The surface this binder covers is a mostly helical patch on a DUF4911 domain-containing protein from Syntrophomonadaceae. Nonpolar side chains from the helices and adjoining loops lie alongside charged and polar ones, and a 76-residue minibinder meets them with two helices.

Target sequence: MLKGDIYAKIAPENIDRITRIIEAYENVGIVSTADRKNGLVIIRGTADTYEELKRILLNMPFRVEIVEEK

Starting binder sequence: SALDREKARFMANVAEIFRRQEAALRREIARLAAGDSGLSPEQLRQRYRTEKARNEQNMRKIIAAFDEFFEERRRQ

Backbone model:
Amino acid sequence: MLKGDIYAKIAPENIDRITRIIEAYENVGIVSTADRKNGLVIIRGTADTYEELKRILLNMPFRVEIVEEK
Amino acid sequence: SALDREKARFMANVAEIFRRQEAALRREIARLAAGDSGLSPEQLRQRYRTEKARNEQNMRKIIAAFDEFFEERRRQ
Repeated sequence: MLKGDIYAKIAPENIDRITRIIEAYENVGIVSTADRKNGLVIIRGTADTYEELKRILLNMPFRVEIVEEK
Repeated sequence: SALDREKARFMANVAEIFRRQEAALRREIARLAAGDSGLSPEQLRQRYRTEKARNEQNMRKIIAAFDEFFEERRRQ
């Protein structure tokens, strides 16, 4: 299994915002919503993009709580 | 203001990321020009222009998303 999935918790109103941002960084990853009510998202990357995804997530102007990596 | 300074920090980081993407694009085009890619100089110039415009559009999308967020915070 490739190491590249990041599980994160964010305010639900930021799900669409984080999705637009990740998609605009083309070829770094994609966002899937695991639980919209609770703000749980999966940022799906690859072993090659994992570190860049983390740097991008740290540069979000809203809180992104990384819950589980895998 | 503190909010404006915070916004400027995030925007500077976005700009740096896209500056790196622009540099990487230039390196890719140079590599293709030097290699056996089968692309003409005109095709390489068009590819560069197309990809550069795409990168700039994508940067604007990110900036707009950050602007929306900070505008919401300003209204609080």

All structures and binding outcomes here are computed predictions, and none is measured.

At the start, F10, N13 and I17 on binder helix 1 face target Y25 and the stretch from N59 to P61. Binder helix 2 runs from N58, beside target E26, through a nonpolar section to E68 and E72, which pair with target R20 and R17. Each variant adds a substitution to the current lead, initially this starting design.

## Variant 1: N58E

Mutant N to E at position 58; predicted target binding is greatly diminished. On helix 2, binder N58 rests against target A24 and E26 and hydrogen bonds to the latter. With glutamate, the binder has no reliable modelled placement. Repulsion from target E26 is a plausible cause, though the uncertain structure cannot confirm it. N58 stays.

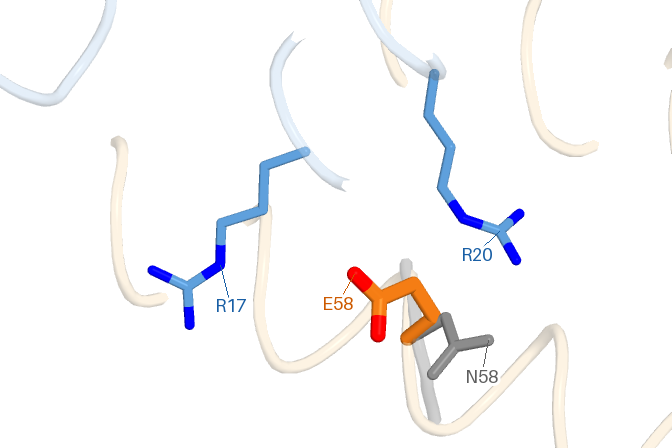
N to E at position 58, with the old binder laid onto the new pose, the old side chain gray, the new one orange, and target R17 and R20 blue. Each close-up shows one of several predicted models, with close polar atoms joined by dashes; only those that persist from model to model count as bonds in the text.

## Variant 2: I62V

I to V at position 62 is predicted to improve binding. The isoleucine on helix 2 touches target I21, A24 and Y25, while valine, one carbon smaller, touches only Y25. Losing contacts does not itself explain a gain, but the smaller side chain may let the helix settle more comfortably. This variant becomes the current lead.

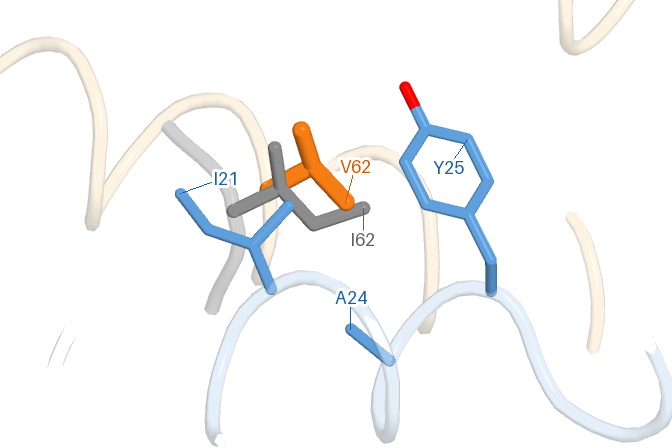
I to V at position 62, with target I21, A24 and Y25.

## Variant 3: N58Y

In terms of predicted binding, N to Y at position 58 is a large step backward from the current lead. Tyrosine still hydrogen bonds to target E26, but loses the asparagine's contact with target A24, which in the current lead includes a hydrogen bond to the backbone. Binder A65 also parts from target I21, suggesting that the bulky ring displaces helix 2. N58 is retained.

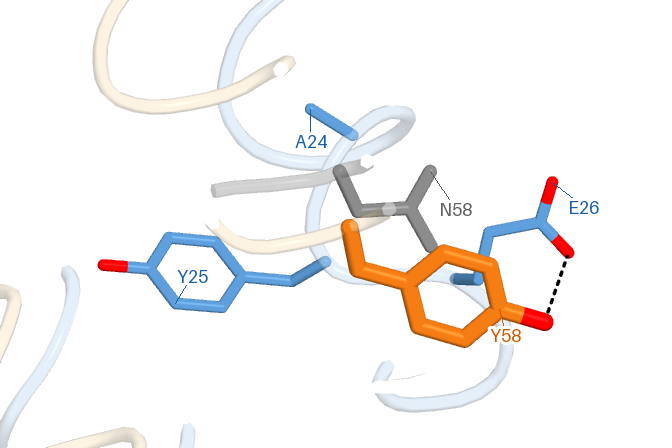
N to Y at position 58, with target A24, Y25 and E26.

## Variant 4: V62F

Mutant V to F at position 62; modelled target binding falls sharply. Binder V62 sits against target Y25, whereas the phenylalanine variant cannot be placed on the target with confidence. Together with the isoleucine result, this suggests that room here is limited. V62 stays.

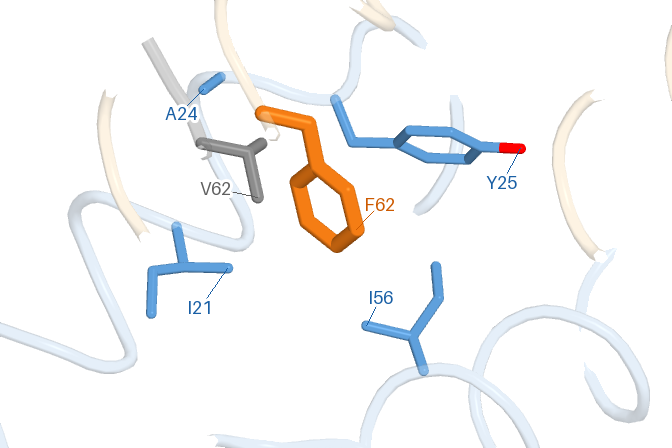
V to F at position 62, with target I21, A24, Y25 and I56.

## Variant 5: F10H

F to H at position 10 is predicted to improve binding. On helix 1, phenylalanine lies across target N59, M60 and P61, with a backbone hydrogen bond to N59. Histidine keeps that bond, gives up M60 and P61, and adds hydrogen bonds to the backbone and side chain of N59. Polar pairing seems to be worth more here than broad nonpolar cover. H10 joins V62 in the current lead.

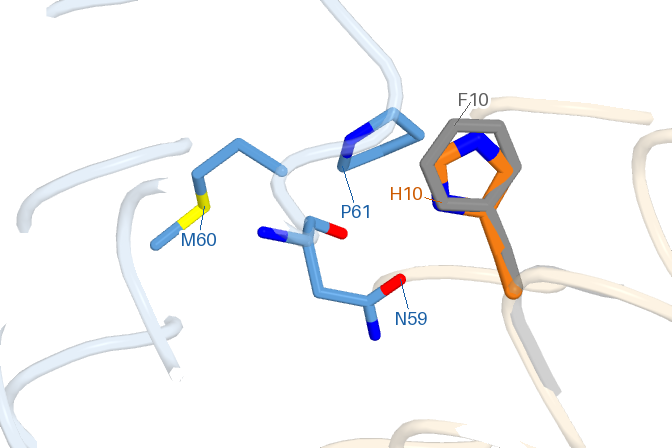
F to H at position 10, with target N59, M60 and P61.

## Variant 6: A64E

For computed binding, A to E at position 64 is neither a gain nor a loss relative to the current lead. Alanine on helix 2 only grazes target R20, and glutamate does the same, forming no salt bridge despite its complementary charge. The position appears peripheral, and A64 remains.

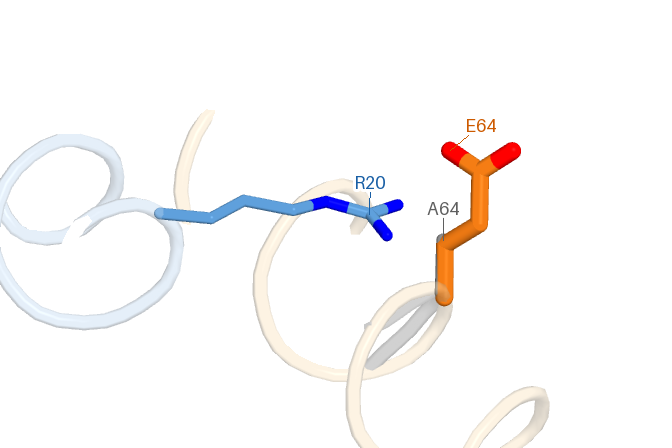
A to E at position 64, with target R20.

## Variant 7: I17L

Mutant I to L at position 17; predicted target binding is diminished. From helix 1, isoleucine spans target Y25 and I56. Leucine keeps I56 but trades Y25 for target R55. The two side chains are the same size, so the cost probably comes from moving the branch point and leaving the aromatic ring. I17 is kept.

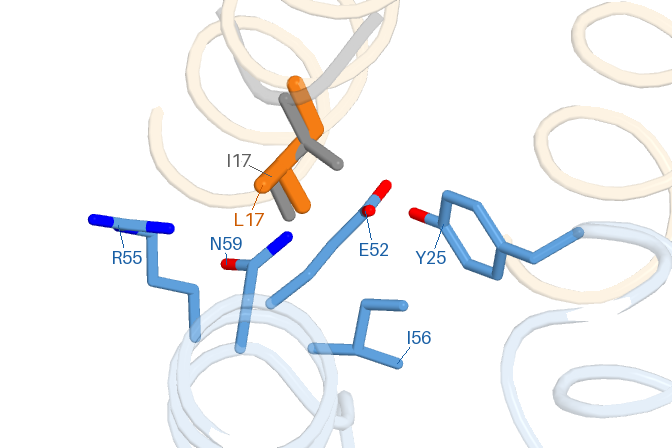
I to L at position 17, with target Y25, E52, R55, I56 and N59.

## Variant 8: R54N

R to N at position 54 probably makes no difference to modelled binding. Arginine on helix 2 lies against target E26 and forms a salt bridge with it, while asparagine offers a hydrogen bond instead. A neutral donor apparently serves this carboxylate about as well as a charged one. The current lead keeps R54.

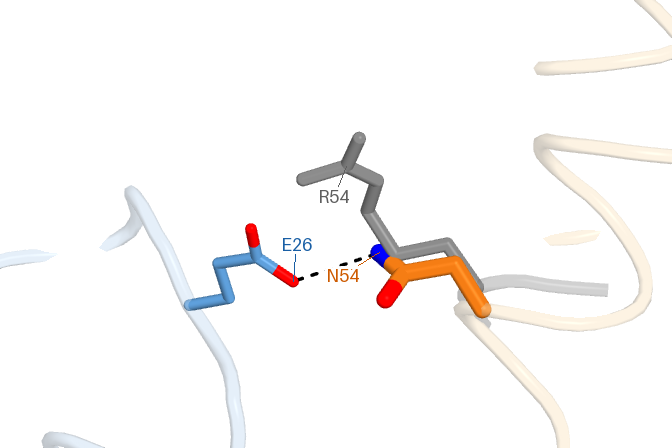
R to N at position 54, with target E26.

## Variant 9: R20D

In predicted binding, R to D at position 20 is level with the current lead. Binder R20, on helix 1, leans on target R55 despite their like charges. Aspartate replaces that contact with a salt bridge, and binder E16 also pairs with target R55. The better charge match brings no clear benefit, perhaps because it is offset by lost packing and the cost of shedding water. The substitution is not carried forward.

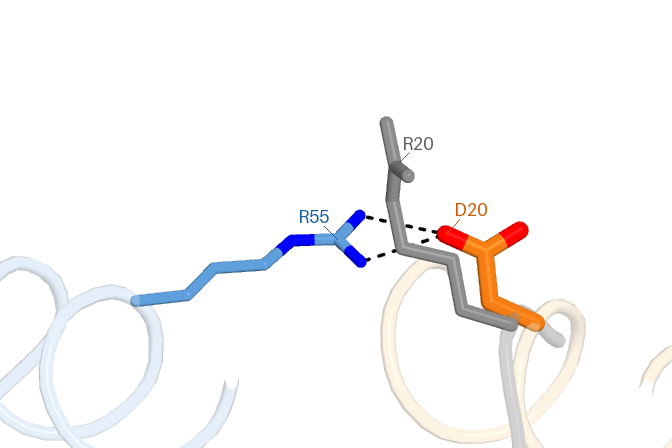
R to D at binder position 20, with target R55.

## Variant 10: F66L

Mutant F to L at position 66; expected target binding is reduced. The ring on helix 2 bridges target I21 in a helix and P61 in a loop, but leucine reaches only P61. Binder A65 loses target I21 too, although binder H10 gains contact with P61. Uncovering the nonpolar I21 is the likely cost, and F66 stays.

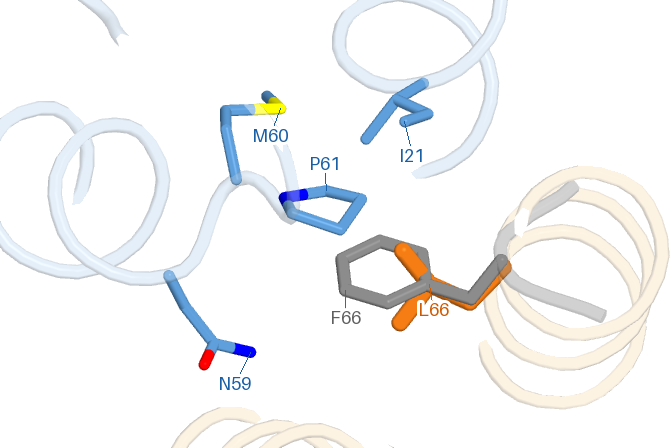
F to L at position 66, with target I21, N59, M60 and P61.

## Variant 11: I17V

I to V at position 17 is expected to impair binding. Valine still touches target Y25 and I56, so its own contacts do not explain the drop. Nearby, binder R20 no longer rests on target R55. Since leucine also falls short, the site may favor isoleucine's combination of length and branching near the backbone. I17 remains.

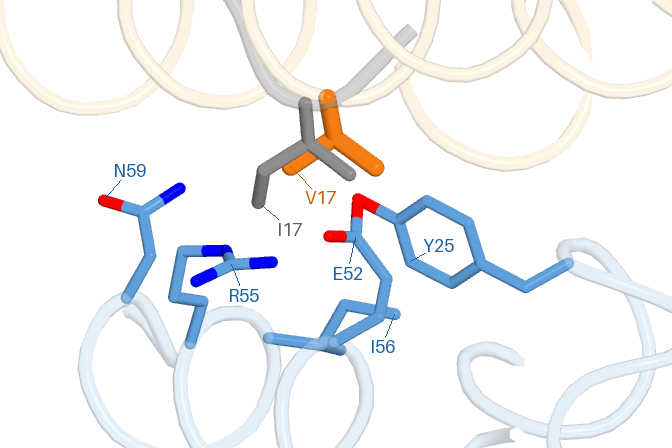
I to V at position 17, with target Y25, E52, R55, I56 and N59.

## Variant 12: F69A

In terms of modelled binding, F to A at position 69 is a step backward from the current lead. Phenylalanine on helix 2 covers target R17, P61 and F62, and alanine no longer reaches F62.

The effects spread: binder I17, R20 and R54 lose their packing against target I56, R55 and E26, respectively. In return, binder N58 and R73 hydrogen bond to the target backbone at A24 and P61, and binder F66 meets target N59. These gains evidently do not replace a ring that may help seat the whole binder. F69 is retained.

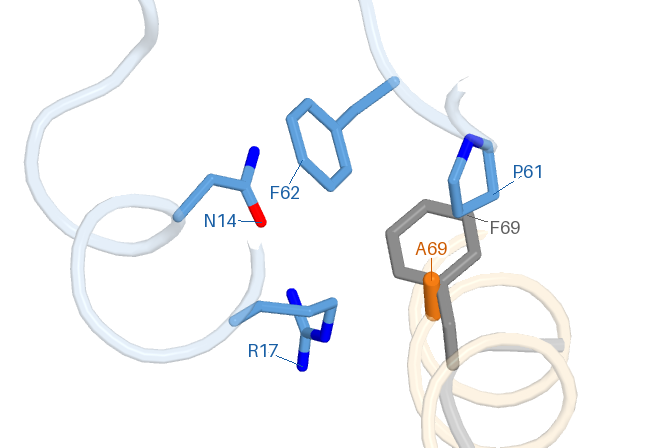
F to A at position 69, with target N14, R17, P61 and F62.

## Variant 13: Q21R

Mutant Q to R at position 21; predicted target binding is enhanced. Glutamine on helix 1 touches target E52 and hydrogen bonds to it. Arginine makes this a salt bridge, and also lies against target Y25 and hydrogen bonds to its backbone. Its length and positive charge seem to let it engage both parts of the surface at once. R21 enters the current lead alongside H10 and V62.

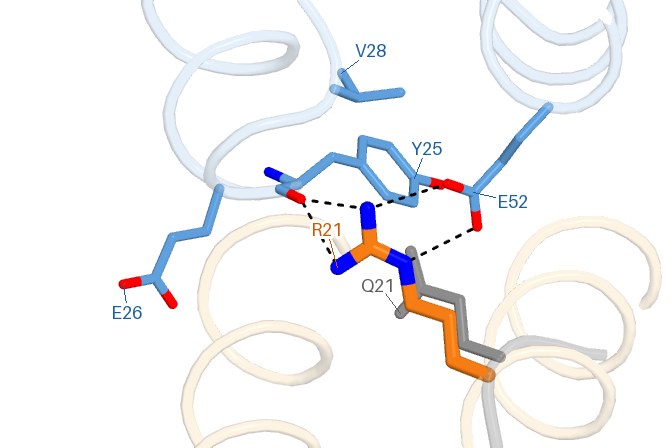
Q to R at position 21, with target Y25, E26, V28 and E52.

## Variant 14: F69Y

F to Y at position 69 probably leaves computed binding unchanged. Tyrosine preserves the ring's contacts with target R17, P61 and F62 and adds a hydrogen bond to the P61 backbone. Read with the alanine variant, this suggests that the ring matters and the extra bond adds little. F69 stays.

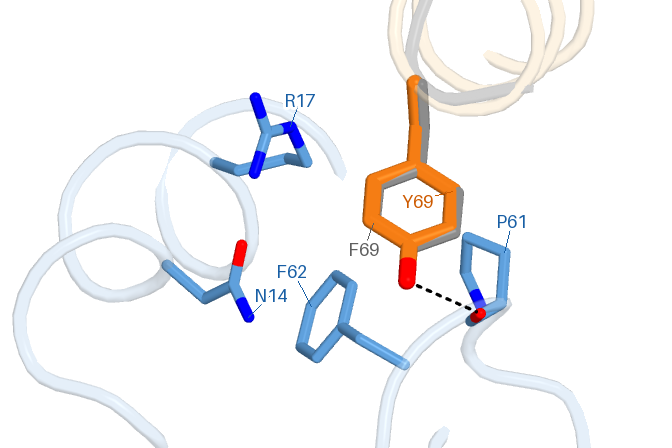
F to Y at position 69, with target N14, R17, P61 and F62.

## Variant 15: R54N with R21 present

For predicted binding, R to N at position 54 is neither a gain nor a loss against the updated current lead. As before, a hydrogen bond replaces the salt bridge and packing with target E26. Binder R21 does not appear to alter that trade, and R54 is kept.

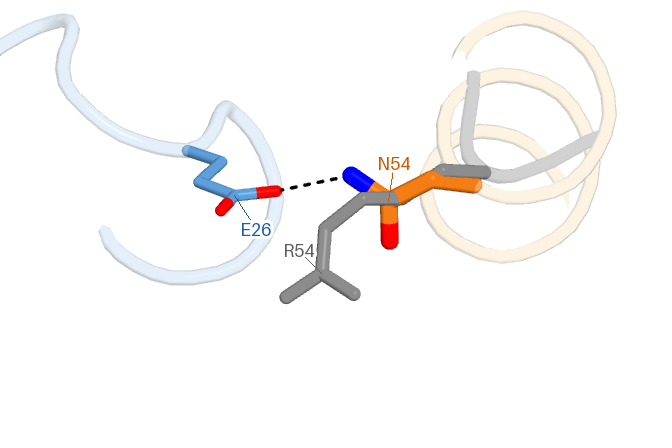
R to N at position 54, shown beside target E26.

## Variant 16: A65E

Mutant A to E at position 65; modelled target binding is preserved. Glutamate on helix 2 keeps alanine's contacts with target R20 and I21 and adds salt bridges to target R17 and R20. Meanwhile, binder E68 switches from target R20 to R17. These arginines already have acidic partners, so another may mostly reshuffle the pairings. A65 remains.

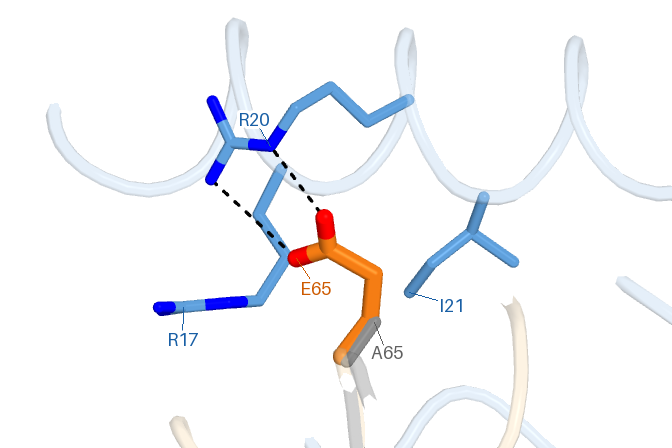
A to E at position 65, with target R17, R20 and I21.

## The resulting design

The best design is variant 13, which carries F to H at position 10, Q to R at position 21 and I to V at position 62. Its predicted binding is far better than the start's, and its interface is modelled with confidence.

Final binder sequence: SALDREKARHMANVAEIFRRREAALRREIARLAAGDSGLSPEQLRQRYRTEKARNEQNMRKVIAAFDEFFEERRRQ

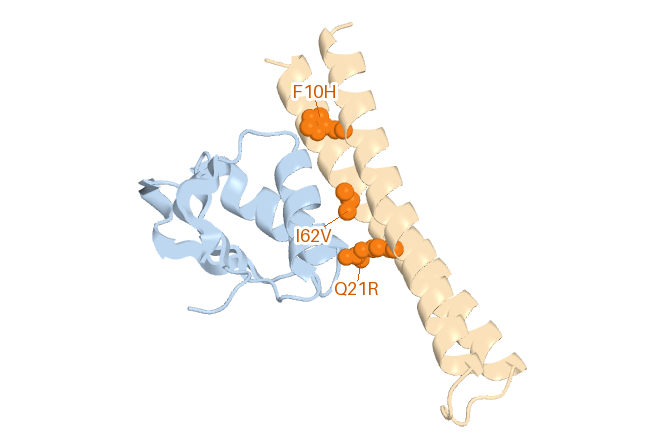
The whole final complex, with the target pale blue, the binder pale orange and the side chains that differ from the start as orange spheres.

## What this target wants from a binder

The predictions favor a closely fitted nonpolar core. On the binder, that means isoleucine at 17 against target Y25 and I56, a compact valine at 62 beside target A24 and Y25, phenylalanine at 66 across target I21 and P61, and phenylalanine or tyrosine at 69 reaching target F62.

Around the core, they favor polar side chains with suitable reach: histidine at 10 for target N59, arginine at 21 for target E52 and Y25, and asparagine at 58 for target E26. Binder N13, E68, F70 and E72 also make contacts, but their preferences are untested. Binder positions 20, 54, 64 and 65 tolerate the substitutions tried, and extra salt bridges from 20 or 65 bring no predicted gain.

The predictions weigh most heavily against glutamate or tyrosine at 58 and phenylalanine at 62. They also disfavor leucine or valine at 17, and replacing the rings at 66 and 69 with smaller aliphatic side chains.